User: The target is a MerR family transcriptional regulator from Staphylococcus, possibly just one domain of it: MKQQFNPKDIANITGVSTRTLHYYHEIGLLIPNQVYEQGYRSYNMENLIKLQHILFLRALELTLEEIKQYFESTINEKIKYSVHVMKLF

The starting binder is a nanobody: QVQLQESGGGLVAAGGSLRLSCAASGNIRGKLAMGWYRQAPGKERELVASITYGGSADYADSVKGRFTISRDNAKNTVYLAMASLKPEDTAVYYCAAARESGRVTFEYFEAAVHYWGQGTQVTVSS

Folding the sequences together gives this model.
């Protein structure tokens, strides 16, 4: 079973460019499981799941800053946000 | 949601000029950074020019000095003035927009894009 993915693997799976993956790493939004001394990045399954979550939030038109705040918030804050959004409908 | 409508594409002779427009409409929330991509047959889509809501513009090296991006925030419209056109500028040109949250840079514009237009063909004959 493949436990590690290079940036090209992630791009092929998700459609996200390797340039975008580098930016997500640079801003601290998605940090690869491993970065080797030569700058080679390796992503694990947890990274891929988080990336898919990021892409879902992007489809809801959240900005990258809003998505960073979402992941930095507590579970209680996330629950309150979700309830608030549901009430707007 | 938000829709982007391009116009102004067409056939033009080499050395000629063309002006593309892209109007954003719908439920626009916040400030939009906007840009133009192009995709030639068999090539990857590339960012040609971008402009922040505040008017700061950046360009790909291949078009610097020939293309000018501008915007009219009252109309939520971005323009691309293309001069000294070359056959290699032939492509489908796509309008793109991103909700601003901090600075949206040229290098990472694609990562921020929320909305894409349908594209308009520009053909430059030799």
């Amino acid at each position: 079973m493949k436990q590690q993915f290079n940036p090209k693997d992630i791009a092929n799976i998700t459609g996200v460019s390797t340039r975008t993956l580098h930016y997500y790493h640079e801003i601290g939004l998605l940090i690869p499981n491993q970065v080797y001394e030569q700058g080679y990045r390796s992503y694990n399954m947890e990274n891929l799941i988080k990336l898919q979550h990021i892409l879902f939030l992007r489809a809801l038109e959240l900005t990258l800053e809003e998505i960073k705040q979402y992941f930095e918030s507590t579970i209680n804050e996330k629950i309150k946000y979700s309830v608030h959004v549901m009430k707007l409908f | 949601q938000v829709q982007l409508q391009e116009s102004g594409g067409g056939l033009v002779a080499a050395g000629g000029s063309l002006r593309l427009s892209c109007a954003a409409s719908g439920n626009i929330r916040g400030k939009l950074a906007m840009g133009w991509y192009r995709q030639a047959p068999g090539k990857e889509r590339e960012l040609v020019a971008s402009i922040t809501y505040g008017g700061s513009a950046d360009y790909a090296d291949s078009v610097k000095g020939r293309f000018t991006i501008s915007r009219d925030n009252a109309k939520n419209t971005v323009y691309l003035a293309m001069a000294s056109l070359k056959p290699e500028d032939t492509a489908v040109y796509y309008c793109a927009a991103a909700r601003e949250s901090g600075r949206v840079t040229f290098e990472y514009f694609e990562a921020a894009v929320h909305y894409w237009g349908q594209g308009t063909q520009v053909t430059v004959s030799s």

How does it sit on the target?

Model: It binds mainly through its CDR3 loop. Numbering runs sequentially along each chain, not by an antibody scheme. All structures and binding effects here are computed, not measured.

The backbone of binder residues Ala111, Ala112 and Val113 hydrogen-bonds to the target's Arg58. On one side, the binder's Tyr108, Glu110 and Ala111 meet the mostly helical target stretch from Ser17 to Glu26. On the other, its Arg99, Ser101, His114 and Tyr115 gather around the target loop from Glu61 to Thr63. This design is the first baseline, which each candidate must beat to replace.

User: Is a binder with lysine in place of Glu110 going to bind worse?

Model: Yes, it is predicted to be far worse. Glu110 hydrogen-bonds to the target's Ser17, whereas the lysine candidate has no reliable placement. Lysine cannot accept a hydrogen bond as glutamate can, which may contribute.

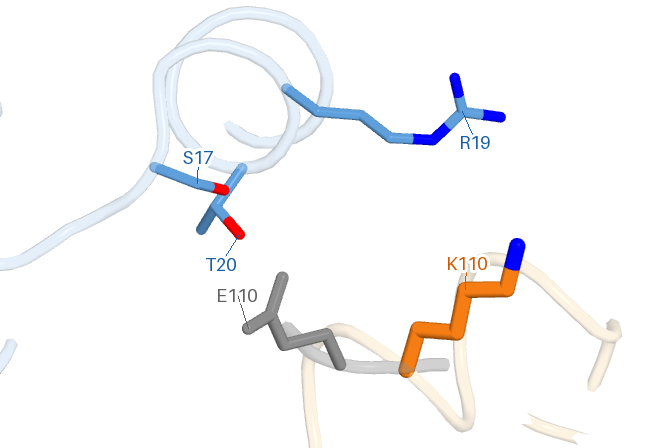
Lysine (orange) in place of the binder's Glu110 (gray), with target residues Ser17, Arg19 and Thr20 (blue). In every panel, a dashed line is a polar contact in that particular model; only those that persist from model to model count as bonds in the text.

User: Is lysine in place of the binder's Ala111 an improvement or a regression?

Model: A large predicted regression. Alanine's methyl group rests against the target's Thr20 and Tyr23, and with lysine no convincing complex emerges. A long side chain probably fits poorly against this helix.

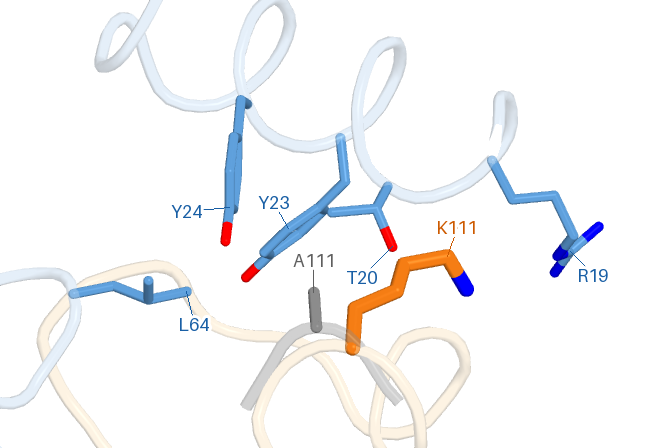
Lysine in place of the binder's Ala111, with target residues Thr20, Tyr23 and Tyr24.

User: Would aspartate in place of the binder's Arg99 disrupt binding?

Model: Yes, modelled binding weakens. Arg99 hydrogen-bonds to the target's Glu61 backbone, lies against Thr63 and forms a salt bridge with Glu66. The candidate's placement is uncertain, but a negative charge plausibly suits this acidic patch poorly.

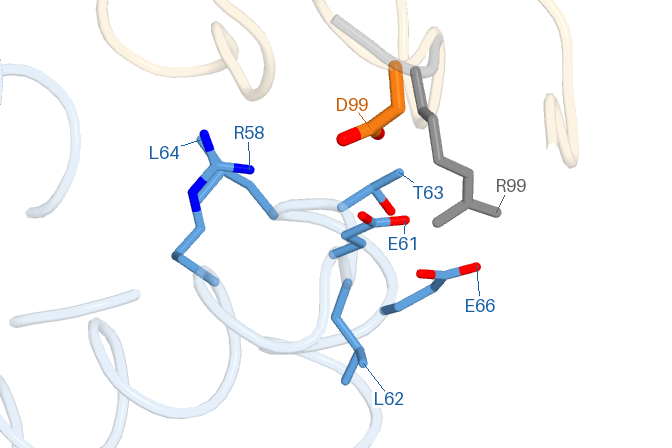
Aspartate in place of the binder's Arg99, overlaid on the baseline's pose, with target residues Glu61, Thr63 and Glu66.

User: How is binding affected by tyrosine in place of the binder's Ala111?

Model: Negatively, in the prediction. A bulky ring replaces the methyl that fits against the target's Thr20 and Tyr23, and the binder no longer settles into a clear position. Crowding is a likely cause.

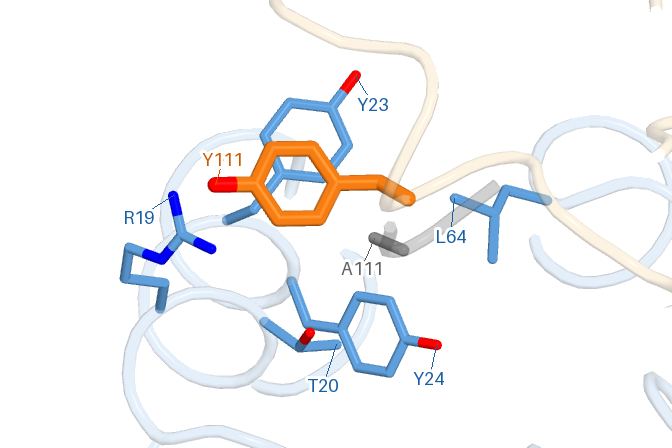
Tyrosine in place of the binder's Ala111, with target residues Thr20, Tyr23 and Tyr24.

User: What happens to affinity with arginine in place of the binder's His114?

Model: Predicted affinity falls sharply. His114 nestles among the target's Arg58, Glu61, Leu62 and Thr63, hydrogen-bonding to Arg58 and the Leu62 backbone. Arginine yields no dependable arrangement, perhaps because it is too long and brings positive charge beside the target's Arg58.

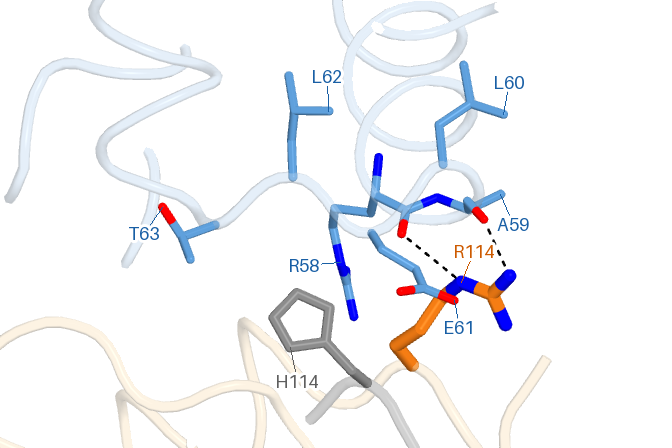
Arginine in place of the binder's His114, with target residues Arg58 through Thr63.

User: Is a binder with valine in place of Ala112 going to bind worse?

Model: No, it is predicted to bind better. Valine keeps the backbone hydrogen bond to the target's Arg58 and also reaches Leu64, while the binder's Ser101 gains contact with the target's Glu65. The added hydrophobic packing probably helps. This candidate becomes the baseline.

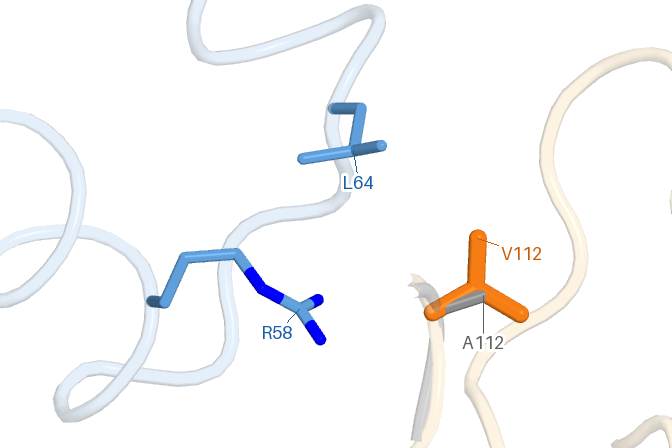
Valine in place of the binder's Ala112, with target residues Arg58 and Leu64.

User: Is asparagine in place of the binder's Arg99 an improvement or a regression over that baseline?

Model: A computed regression. Asparagine only grazes the target's Glu61 and Thr63 and loses the Glu66 salt bridge. Despite some packing gains elsewhere, the binder's Ser101 and His114 also lose contacts with the target's Thr63. Asparagine may be too short to engage this loop.

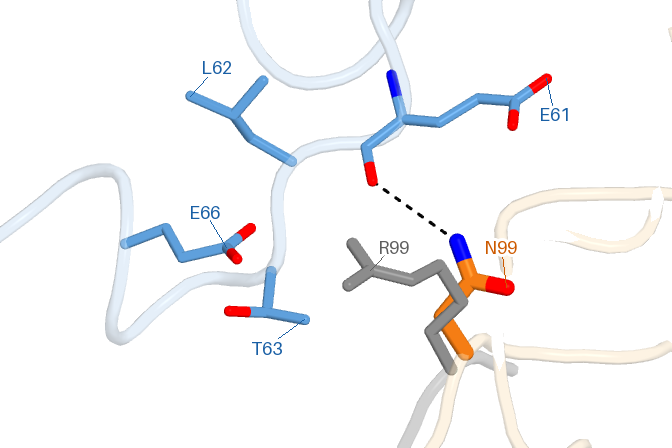
Asparagine in place of the binder's Arg99, with target residues Glu61, Thr63 and Glu66.

User: Would tryptophan in place of the binder's Ser101 disrupt binding?

Model: Yes, binding is expected to weaken. In the baseline, serine touches and hydrogen-bonds to the target's Thr63 and Glu65. Tryptophan retains only the packing against Thr63, suggesting that a small hydroxyl suits this polar spot better.

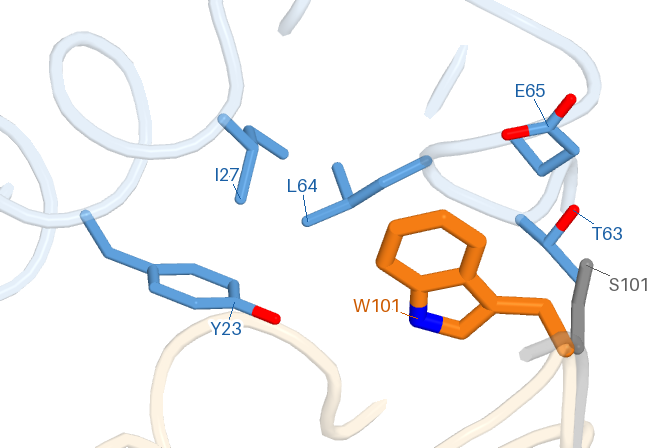
Tryptophan in place of the binder's Ser101, with target residues Thr63, Leu64 and Glu65.

User: How is binding affected by glycine in place of the binder's Glu110?

Model: Very negatively, by the prediction, leaving no trustworthy pose. In this baseline Glu110 only brushes the target's Ser17 and Thr20, so its contacts do not explain so large a drop. Glycine may make the loop too flexible.

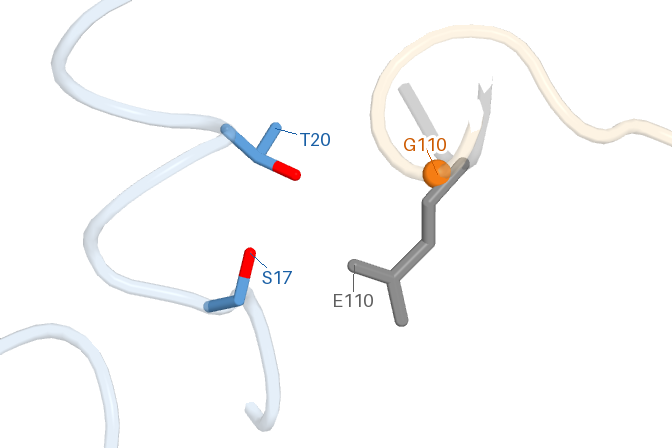
Glycine in place of the binder's Glu110, with target residues Ser17 and Thr20.

User: What happens to affinity with proline in place of the binder's Arg29?

Model: Computed affinity falls. This CDR1 arginine forms a salt bridge with the target's Glu61, which proline scarcely reaches, and the binder's Ser101 stops packing against the target's Glu65. Losing contacts with nothing in return is a plausible cause.

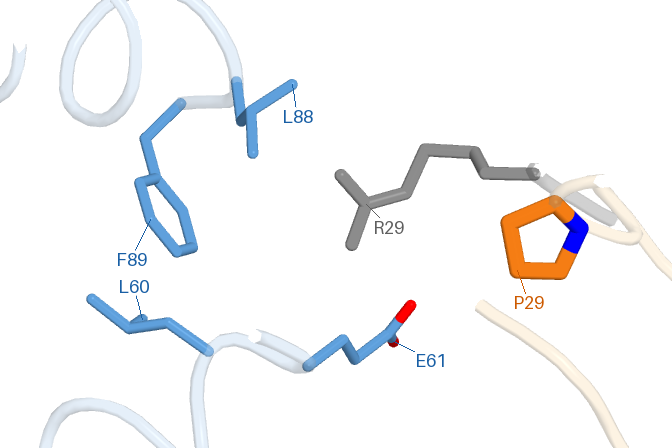
Proline in place of the binder's Arg29, with target residues Leu60, Glu61 and Leu88.

User: Is a binder with glutamine in place of Arg99 going to bind worse?

Model: Yes, far worse in the prediction. Arginine's bonds to the target's Glu61 backbone and Glu66 give way to glancing contact with Glu61 and Thr63. That loss probably matters, but it does not explain why glutamine costs more than asparagine.

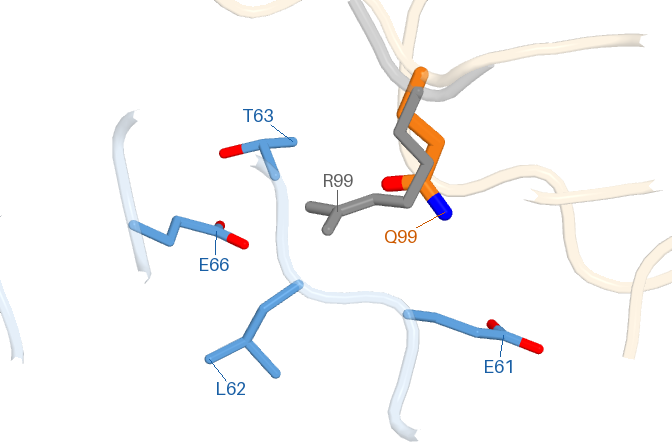
Glutamine in place of the binder's Arg99, with target residues Glu61, Thr63 and Glu66.

User: Is methionine in place of the binder's Ala111 an improvement or a regression?

Model: A large modelled regression. Methionine keeps the contacts with the target's Arg58 and Tyr23 but shifts from Thr20 to Arg19. That target arginine gains a hydrogen bond to the binder's Glu107 backbone and loses packing with the binder's Tyr108. As with lysine and tyrosine, size seems to be the problem.

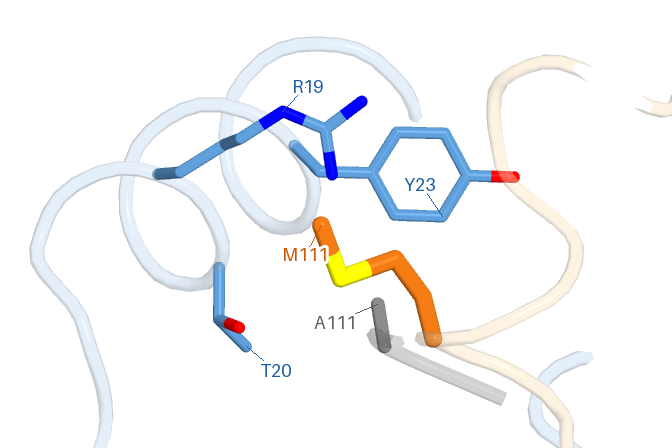
Methionine in place of the binder's Ala111, with target residues Arg19, Thr20 and Tyr23.

User: Would proline in place of the binder's Thr105 disrupt binding?

Model: No, it enhances predicted binding. Threonine has no lasting target contact, whereas proline and its binder neighbour Val104 both lie against the target's Tyr23. Nonpolar contact with that ring, and perhaps a stiffer CDR3, apparently outweigh the binder's Ser101 losing its hydrogen bond to the target's Thr63 and its packing against Glu65. The baseline now carries Pro105 and Val112.

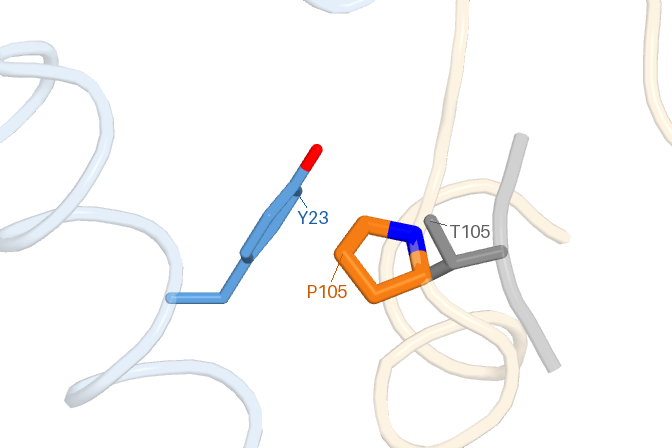
Proline in place of the binder's Thr105, with target residue Tyr23.

User: How is binding affected by isoleucine in place of the binder's Arg29?

Model: It isn't, really, according to the prediction. The salt bridge to the target's Glu61 disappears, but isoleucine finds the target's Leu88, and this hydrophobic contact may compensate. The baseline keeps arginine.

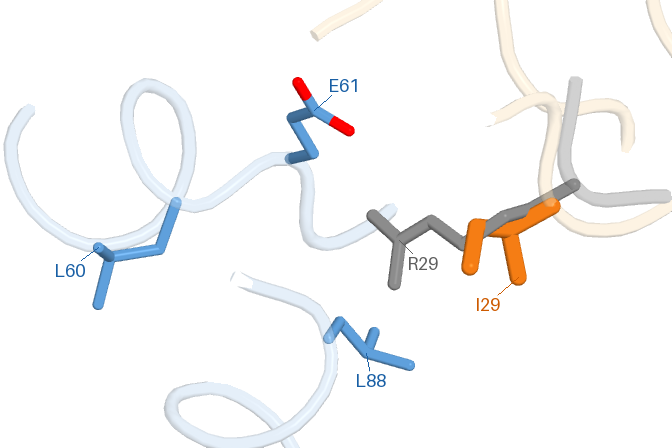
Isoleucine in place of the binder's Arg29, with target residues Leu60, Glu61 and Leu88.

User: What happens to affinity with aspartate in place of the binder's Tyr115?

Model: Expected affinity falls. Tyrosine leans on and hydrogen-bonds to the target's Glu61, while aspartate puts a like charge beside it, probably causing repulsion. The binder's Arg99 gains packing there, but its Arg29 and His114 lose their bonds to that residue.

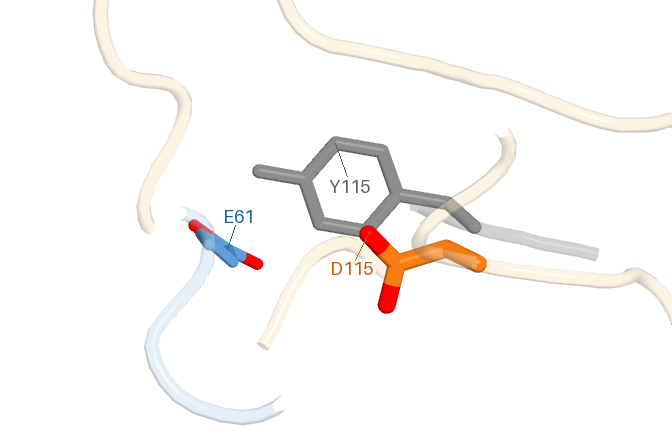
Aspartate in place of the binder's Tyr115, with target residue Glu61.

User: Is a binder with tyrosine in place of Arg99 going to bind worse?

Model: No, predicted binding is about equal. Tyrosine gives up arginine's contacts, including the salt bridge to the target's Glu66, and rests against the target's Glu61 instead. Packing can apparently stand in for the charge pair, at least in this baseline, which keeps Arg99.

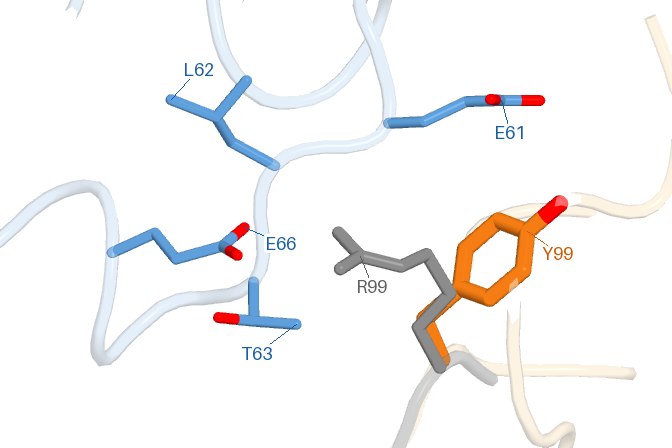
Tyrosine in place of the binder's Arg99, with target residues Glu61, Thr63 and Glu66.

User: Which design is best overall?

Model: The one with proline in place of Thr105 and valine in place of Ala112: QVQLQESGGGLVAAGGSLRLSCAASGNIRGKLAMGWYRQAPGKERELVASITYGGSADYADSVKGRFTISRDNAKNTVYLAMASLKPEDTAVYYCAAARESGRVPFEYFEAVVHYWGQGTQVTVSS

It is predicted to bind far better than the starting design, with moderate confidence in the modelled interface.

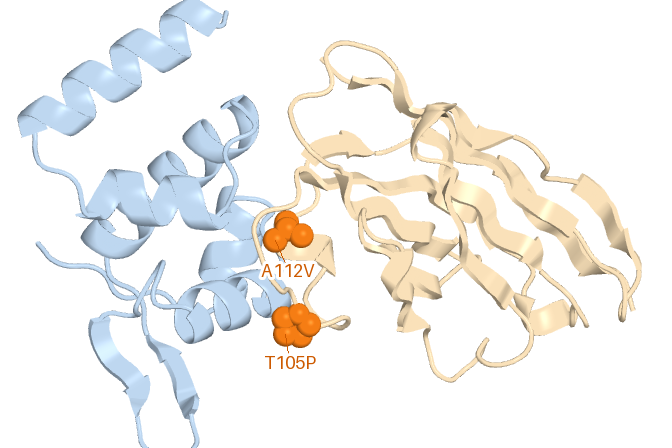
The whole final complex, with the target pale blue, the binder pale orange and its Pro105 and Val112 side chains as orange spheres.

User: What does this target want from a binder?

Model: The predictions favor a CDR3 whose backbone at positions 111 to 113 hydrogen-bonds to the target's Arg58, with compact nonpolar side chains nearby: alanine at 111 against the target's Thr20 and Tyr23, valine at 112 against Leu64, and proline at 105 against Tyr23.

Around the target's Glu61 to Thr63 loop, they favor histidine at binder position 114, tyrosine at 115 and a small, polar serine at 101. Binder positions 99 and 29 seem to need a firm contact more than a positive charge, with arginine or tyrosine serving at 99 and arginine or isoleucine at 29. Glutamate is preferred at binder position 110, despite its modest contacts.

In the binder, the predictions argue against bulk at 101 or 111, lysine or glycine at 110, arginine at 114, proline at 29, amide side chains at 99, and negative charge at 99 or 115, which face the target's glutamates.